Client: The target is the abasic site processing protein from Schleiferilactobacillus: MCGRFYIDVRRNKRLREMADQLAAHDMPVKTGEVFPSDHTALIVPHDGKMALGSVVWGFPGFKPKQLIINARAESVMVKEMFKAPFTRERCVFPMSGFFEWTKDKEKNYFTDPEGHVLLVAGFLAHFPEGTRSIIMTTKPNATVAKVHDRMPLLIPHKDLKKWLFDTNYAVNRLTEEMADLNSTTDDPDAVLS

The starting nanobody, numbered sequentially like the target, is: QVQLQESGGGLVQPGGSLRLSCAASGDGFSLMAVGWYRQAPGHQRELVAVKNTDGSTRYTESVKGRFTISRDNARKMVYLQMNSLKPEDTAVYYCNAVRFLRGLGYSAFQDYWGQGTQVTVSS

Co-folded model of the target and the binder:
């Protein structure tokens, strides 16, 4: 389960610029450690073009205060609650990295090997509470598998527009293997990193 | 979709004046905030002037009193009048428009940029 990620505005110029633009337009988003129910910076489709938005992470569940924060790539096309939103309104979560814990509760931070922004697949759905986002998950690559049995579905930067606007690409992406990541137990909040 | 095309750049002496123009095409120009940014070699792109949809304006401190942003919604034009030019004003100047998307159950925006026009202030 991907339930925590990081927006490093101190070290990542692109993410800082995105967060600053959103704040300047009265669309503030969570930076640093991002949790379910936070407003998150998203790349969303609108009229055939990308837009940058502030969207709450997590679909309302069947019980009060329940959140559904992940959708599995393996079942998104067969789950009634996911198929239509996935087909119609895909999005991307740009982030510095994401967290997973070992069974011994050791926190691991996963990042791009070259320090680029990670683009994590998601989609939007509309509820009485407002529009919500969900992160897609997939089988782990070799790096994440040492820590956890799921990982975020990653989108290569070159495929960003295809993910958003080409449903055939998006369906084919559901079964692709994920590129390797760096893993560290270093805290991204540390001043020296 | 909005497309932006700058013009009016060039070479000018210190103390001189220049007027930049930006022609917009496409739908929704009048609903967008507009602005000018500039980028000097080796520097990040910086805000110069903004004119918001409510008509309010904002300028970076180094250009206040010398530069004036204006717009003509009927002709879909944005202007930057630059007076008392200094060598430090040398940069590529970019026209910008921002479309705000609200009422979707969340808020978002889209940026539009021109290709830029060179302004060089040199004796």
């Amino acid at each position: 389960m991907c339930g925590r990620f990081y927006i490093d505005v101190r070290r990542n110029k692109r993410l800082r610029e995105m967060a600053d633009q959103l704040a300047a337009h009265d669309m503030p988003v969570k930076t640093g450690e991002v949790f379910p129910s936070d407003h998150t910076a998203l790349i969303v489709p609108h009229d055939g073009k990308m837009a940058l938005g502030s969207v709450v992470w997590g679909f309302p569940g069947f019980k009060p205060k329940q959140l559904i924060i992940n959708a599995r790539a393996e079942s998104v096309m067969v789950k009634e609650m996911f198929k239509a939103p996935f087909t119609r309104e895909r999005c991307v979560f740009p982030m510095s990295g994401f967290f997973e814990w070992t069974k011994d509760k050791e926190k691991n931070y996963f990042t791009d090997p070259e320090g680029h922004v990670l683009l994590v697949a998601g989609f939007l759905a509309h509820f009485p509470e407002g529009t919500r986002s969900i992160i897609m998950t997939t089988k782990p690559n070799a790096t994440v598998a040492k820590v956890h049995d799921r990982m975020p579905l990653l989108i290569p930067h070159k495929d960003l527009k295809k993910w958003l606007f080409d449903t055939n690409y998006a369906v084919n992406r559901l079964t692709e293997e994920m590129a390797d990541l760096n893993s560290t137990t270093d805290d991204p909040d540390a001043v020296l990193s | 979709q909005v497309q932006l095309q700058e013009s009016g750049g060039g070479l000018v002496q210190p103390g001189g004046s220049l007027r930049l123009s930006c022609a917009a095409s496409g739908d929704g120009f009048s609903l967008m905030a507009v602005g000018w940014y500039r980028q000097a070699p080796g520097h990040q792109r910086e805000l110069v002037a903004v004119k918001n949809t409510d008509g309010s304006t904002r300028y970076t401190e180094s250009v206040k009193g010398r530069f004036t942003i204006s717009r003509d919604n009927a002709r879909k034009m944005v202007y930057l009048q630059m007076n008392s030019l200094k060598p430090e004003d040398t940069a590529v100047y970019y026209c910008n428009a921002v479309r705000f998307l609200r009422g979707l159950g969340y808020s978002a925006f889209q940026d539009y940029w021109g290709q830029g026009t060179q302004v060089t202030v040199s004796s």

Consultant: Every structure and effect I describe is computed by a prediction model rather than measured.

Client: Were the binder to carry Arg99Tyr, Leu101Thr, Leu104Glu and Gly105His, how would it fare against the starting design?

Consultant: Likely far worse. These CDR3 changes remove Arg99's salt bridge to target Asp47, both leucines' packing against target His46, and the backbone hydrogen bonds from positions 104 and 105 to target Thr131. The binder docks differently, with His105 against target Arg72, Ser75 and Lys79. The start remains the working design.

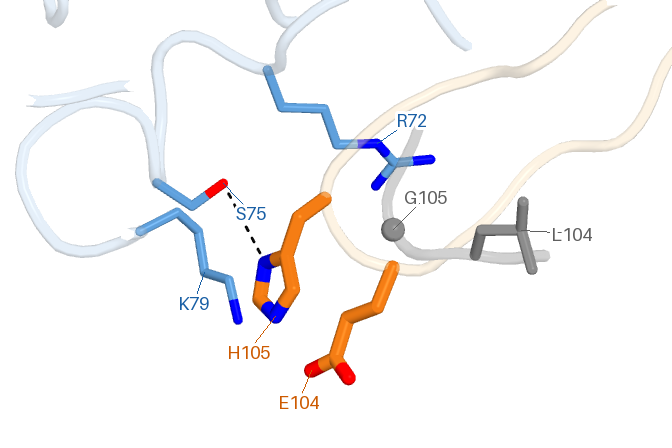
Gly105His and Leu104Glu near target Arg72, Ser75 and Lys79, with the old binder laid onto the new pose (old side chains gray, new orange, target residues blue). Each close-up shows one of several predicted models, with close polar atoms joined by dashes; the text counts only contacts that most of the models share.

Client: Do Leu104Trp and Tyr112Asn make it bind better?

Consultant: No, predicted binding is much worse. Trp104 keeps the backbone bond to target Thr131 but loses leucine's contact with target His46. The short Asn112 no longer reaches target Lys49, where the tyrosine rested. Either loss of packing could be responsible.

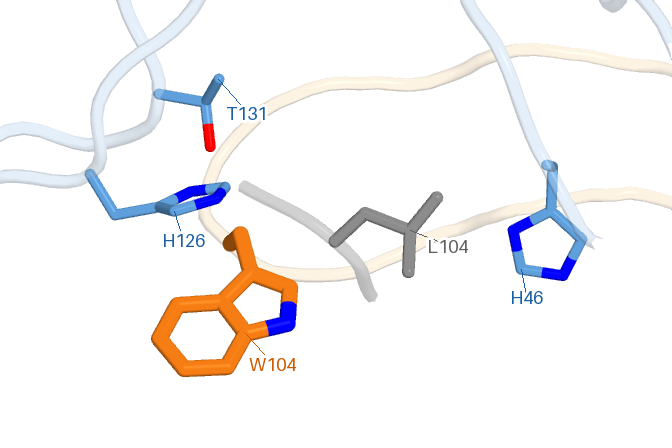
Leu104Trp with target His46, His126 and Thr131.

Client: What is your view of Ala33Pro with Asp111Asn: does the binder stick better?

Consultant: Yes, modelled binding improves, and this mutant becomes the working design. In CDR1, Pro33 rests against target His25, where alanine made no lasting contact. Asn111 keeps the hydrogen bond to target Gln21 and adds one from its backbone to target Lys49.

Unchanged binder residues also engage a target helix: Tyr37 hydrogen-bonds to Gln21, Arg45 forms a salt bridge with Glu17, and Arg58 lies against Ala24. A stiffer CDR1 or the loss of a charge might help the binder settle there, but I cannot separate the two.

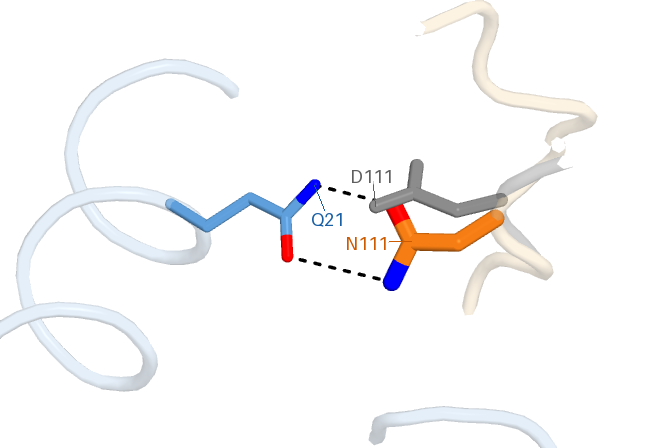
Asp111Asn with target Gln21.

Client: How do Val98Ile, Gly105Leu, Ser107His and Gln110Glu look for binding?

Consultant: Very poor in the prediction, which finds no reliable placement. In the working design, Val98 touches target His25, while Gly105 and Ser107 make backbone bonds to target Thr131 and Ser54. Bulkier side chains may obstruct that close approach. Glu110 also lacks the amide that lets Gln110 donate a hydrogen bond to the backbone of target His46.

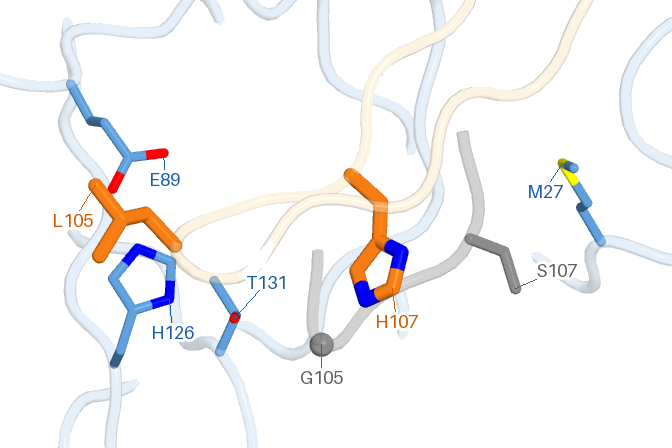
Ser107His and Gly105Leu laid onto the earlier design's pose, with target Met27, Glu89, His126 and Thr131.

Client: How would Phe100Trp and Asn111Phe compare with the working design?

Consultant: They are expected to do far worse. Trp100 covers target His25 and Met27, as phenylalanine does. Phe111 lies against target Gln21 and His25, but Asn111's hydrogen bonds are gone. Binder Tyr37 also loses its bond to Gln21, and binder Arg58 and Gln110 lose packing. I suspect a greasy ring is a poor substitute for a polar partner to Gln21, though Trp100 may contribute.

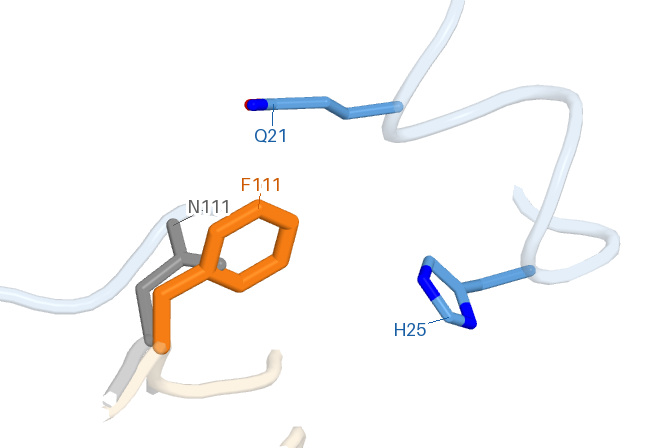
Asn111Phe with target Gln21 and His25.

Client: Do Asn96Ile, Leu101Phe, Tyr106Asp and Tyr112Leu strengthen binding?

Consultant: No, computed binding falls sharply, with no dependable pose. Tyr106 normally sits on a largely hydrophobic patch formed by target Val44, Val55, Leu124 and Thr131. A short, charged aspartate would cover it badly and be costly to bury, making it my main suspect. The other changes alter contacts with target His46 (Leu101), Lys49 (Tyr112) and, marginally, Gln21 (Asn96).

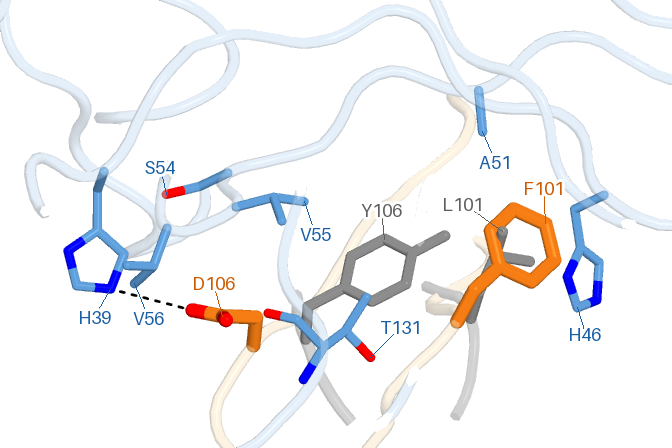
Tyr106Asp and Leu101Phe with target His39, His46, Ala51, Ser54, Val55, Val56 and Thr131.

Client: Would you expect a tighter hold with Arg58Phe, Phe100Trp, Ala108Phe and Gln110Ser?

Consultant: No, I would expect a much weaker one, and the model cannot place this mutant with confidence. Ala108 only grazes target Met27, Leu52 and Gly53, but that need not mean there is room for a ring. Ser110 is probably too short to replace glutamine's contacts with target His46, Lys49 and Ala51. Binder positions 58 and 100 also touch the target, so the cause stays open.

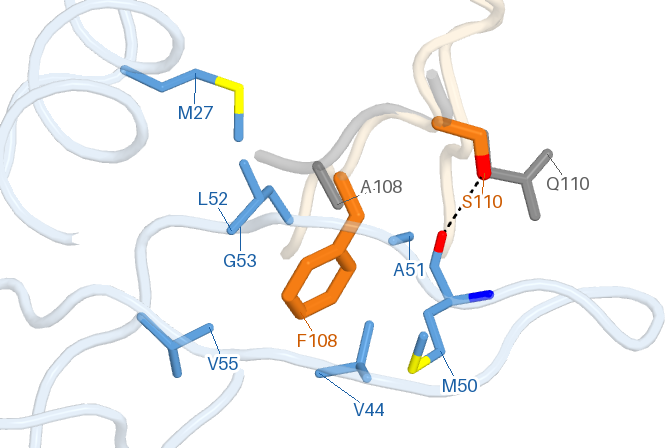
Ala108Phe and Gln110Ser with target Met27, Val44, Met50, Ala51, Leu52, Gly53 and Val55.

Client: How does Ser107Pro with Phe109Ser look?

Consultant: Predicted binding deteriorates badly, and no convincing complex forms. Both original residues pair their backbones with a target strand, at Ser54 and Leu52 respectively. Proline has no backbone NH and may disrupt that pairing. Serine at 109 would leave mostly empty the space that phenylalanine fills among target Gln21, Leu22, His25, Met27 and Leu52.

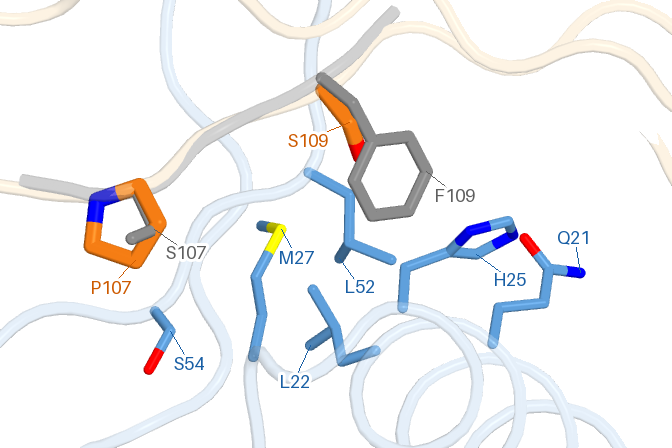
Phe109Ser and Ser107Pro with target Gln21, Leu22, His25, Met27, Leu52 and Ser54.

Client: Were it to carry Leu101Ile and Ala108Val, how would it fare?

Consultant: Likely far worse, again without a trustworthy pose. Both changes are modest, but both add branching next to the backbone. That might disturb Leu101's fit against target His46 or crowd position 108 against the target strand. The contacts alone do not explain so large a drop.

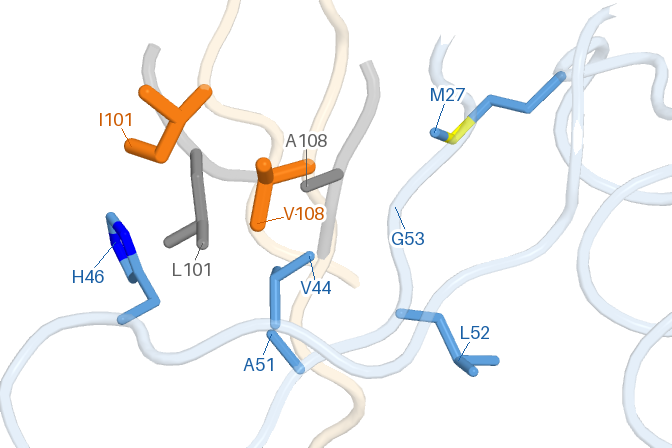
Ala108Val and Leu101Ile with target Met27, Val44, His46, Ala51, Leu52 and Gly53.

Client: Does Phe109Trp with Asn111Gln improve binding?

Consultant: No, modelled binding is far weaker, and the placement is uncertain. Each change keeps the chemistry while increasing the size. Tryptophan may overfill the space by target Leu22 and Met27, and glutamine's extra length may misalign the hydrogen bond to target Gln21.

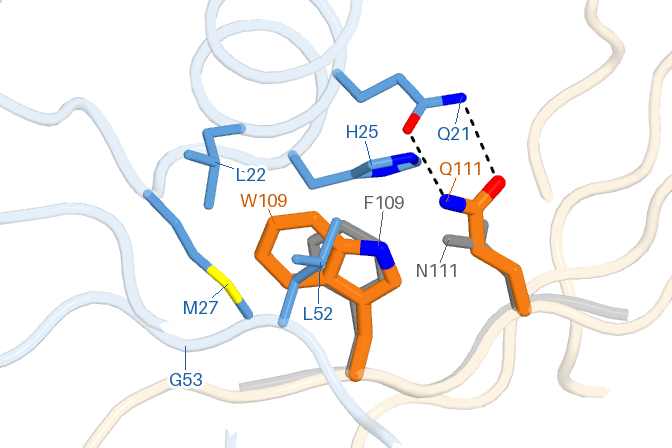
Phe109Trp and Asn111Gln with target Gln21, Leu22, His25, Met27, Leu52 and Gly53.

Client: In your view, do Phe100Tyr and Gln110Leu help it stick?

Consultant: Yes, predicted binding improves, and both changes enter the working design. Tyr100 keeps the ring against target His25 and Met27 and adds a hydrogen bond to His25. Leu110 gives up the bond to the backbone of target His46 but still lies against target Ala51 and Lys49, whose long side chain offers nonpolar surface.

The gain comes even though binder Asn111 and Tyr112 lose their contacts with Lys49. Tyrosine's new bond is a plausible cause, though neither change appears alone.

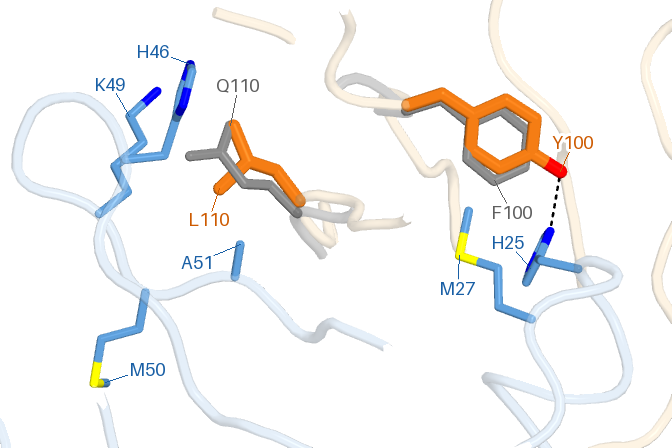
Gln110Leu and Phe100Tyr with target His25, Met27, His46, Lys49, Met50 and Ala51.

Client: How do Gly105Leu and Ala108Leu look?

Consultant: Very poor, by prediction, with no settled binding mode. Gly105 brings the backbone up to target Thr131, and Ala108 brushes target Met27, Val44, Leu52 and Gly53. Every enlargement at either position has accompanied a large loss, which suggests that space or backbone freedom is limited, though other changes were always present.

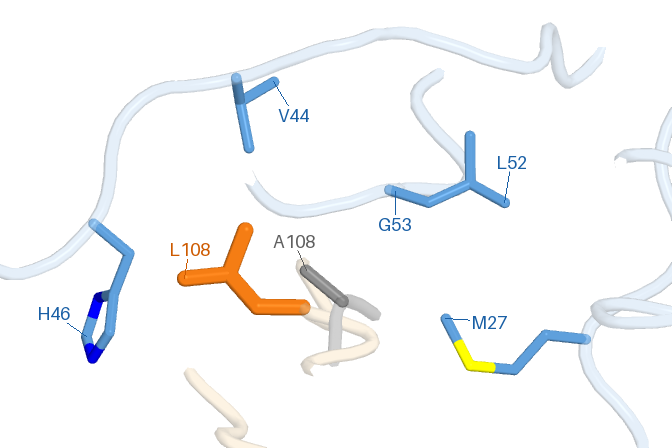
Ala108Leu with target Met27, Val44, His46, Leu52 and Gly53.

Client: Where would Tyr100Leu and Leu110Tyr stand relative to the working design?

Consultant: Likely below it. Tyr110 gains hydrogen bonds to target His46 and spreads over that residue and target Lys49, Met50 and Ala51. Leu100, however, loses target His25 and only skims Met27. My inference is that the added contacts at 110 do not repay the loss of the ring and hydroxyl at 100.

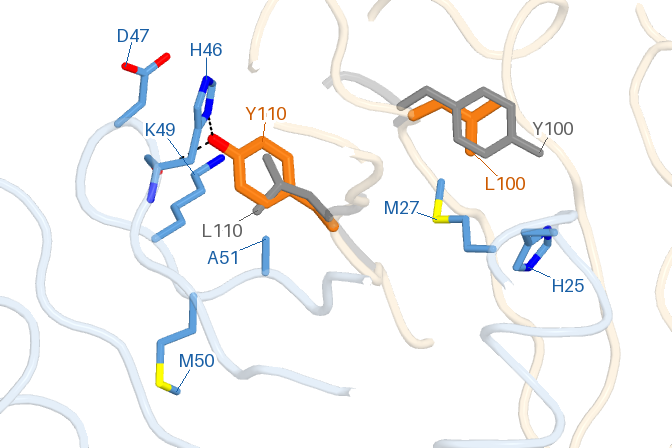
Leu110Tyr and Tyr100Leu with target His25, Met27, His46, Asp47, Lys49, Met50 and Ala51.

Client: Do Arg58Tyr, Tyr100Leu, Tyr106Phe and Ser107Gly make it bind better?

Consultant: No, computed binding is much worse. In CDR2, Tyr58 loses arginine's contacts with target Ala23 and Ala24. Leu100 touches target His25 but cannot hydrogen-bond to it. Gly107 keeps the backbone bond to target Ser54 while losing target Met27, and binder Gly105 lets go of target Thr131. Phe106 preserves the tyrosine's packing, so the other changes are likelier causes.

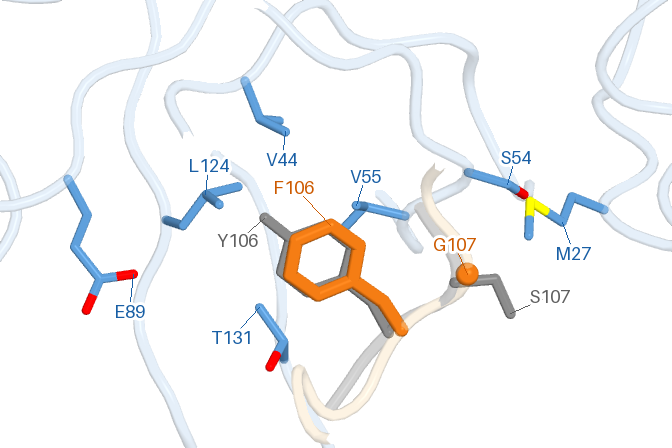
Tyr106Phe and Ser107Gly with target Met27, Val44, Ser54, Val55, Glu89, Leu124 and Thr131.

Client: Would you say Pro33Ser and Asn52Phe give a firmer hold?

Consultant: No, the expected hold is far weaker. Ser33 loses proline's contact with target His25. Phe52, in CDR2, finds no stable partner, whereas asparagine lightly touches target Ala24 and His25. The binder shifts, and its Tyr37 loses the bond to target Gln21. Either change could be unseating it from the helix.

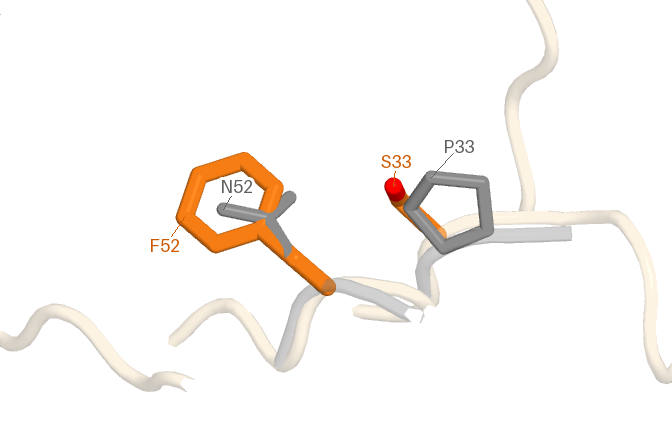
Asn52Phe and Pro33Ser, with the old binder laid onto the new pose and no target residue close enough to draw.

Client: How do Asn52Leu, Gly103Arg, Leu104Pro and Phe109Leu look?

Consultant: Promising: predicted binding improves, and this becomes the working design. Arg103 forms a salt bridge with target Glu89, where glycine had no steady contact. Pro104 holds target Thr131 through its backbone and may stiffen the loop, although binder Gly105 loses its own bond there.

Leu109 still packs among target Gln21, Leu22, His25 and Met27, and keeps the backbone bond to target Leu52 while no longer packing against it. Binder Leu52 remains peripheral, binder Arg58 gains a bond to the backbone of target Ala24, and binder Leu110 leaves target Ala51. The salt bridge is an appealing explanation, but the credit belongs to the set.

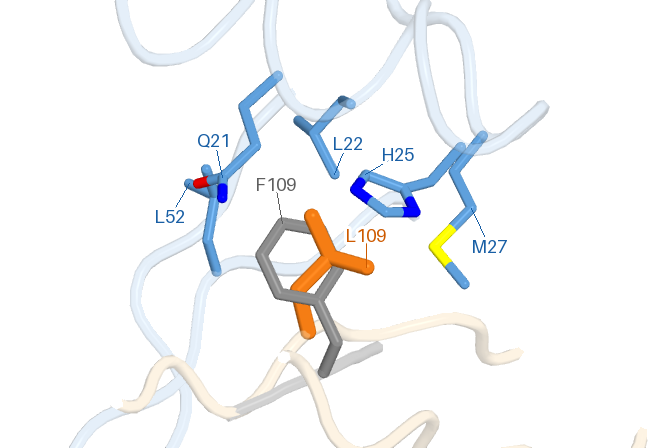
Phe109Leu with target Gln21, Leu22, His25, Met27 and Leu52.

Client: Which design is best overall?

Consultant: That one, which is predicted to bind far better than the start, with a confidently modelled interface. It carries Ala33Pro, Asn52Leu, Phe100Tyr, Gly103Arg, Leu104Pro, Phe109Leu, Gln110Leu and Asp111Asn: QVQLQESGGGLVQPGGSLRLSCAASGDGFSLMPVGWYRQAPGHQRELVAVKLTDGSTRYTESVKGRFTISRDNARKMVYLQMNSLKPEDTAVYYCNAVRYLRRPGYSALLNYWGQGTQVTVSS

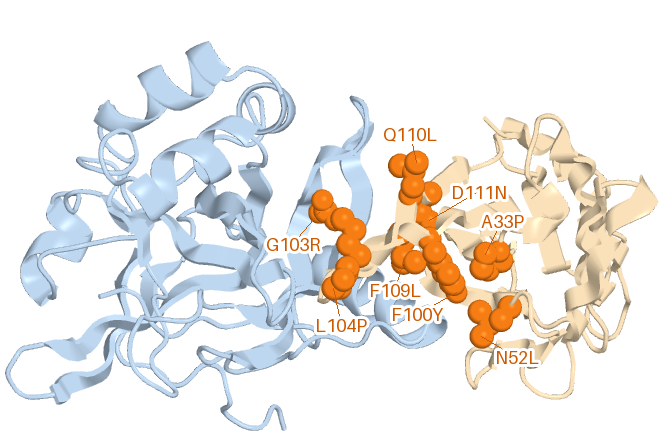
The whole final complex, with the target pale blue, the binder pale orange and side chains that differ from the start as orange spheres.

Client: What does this target want from a binder?

Consultant: The predictions favor a CDR3 whose backbone pairs with target Thr131, Ser54 and Leu52, through binder positions 104, 107 and 109. They favor an aromatic ring at 106 on the patch around target Val44 and Leu124, leucine or phenylalanine at 109, and leucines at 101 and 110 against target His46 and Lys49.

Along the target's helix, they favor binder Pro33, Val98 and Tyr100 around His25, and binder Tyr37 and Asn111 as polar partners for Gln21. Binder arginines at 45, 58 and 103 complement target Glu17, Asp26 and Glu89, respectively.

They argue against extra bulk at binder positions 105, 108 and 111, proline at 107, aspartate at 106, serine or tryptophan at 109, and leucine or tryptophan at 100. Since every mutant combines changes, each single-position preference remains an inference.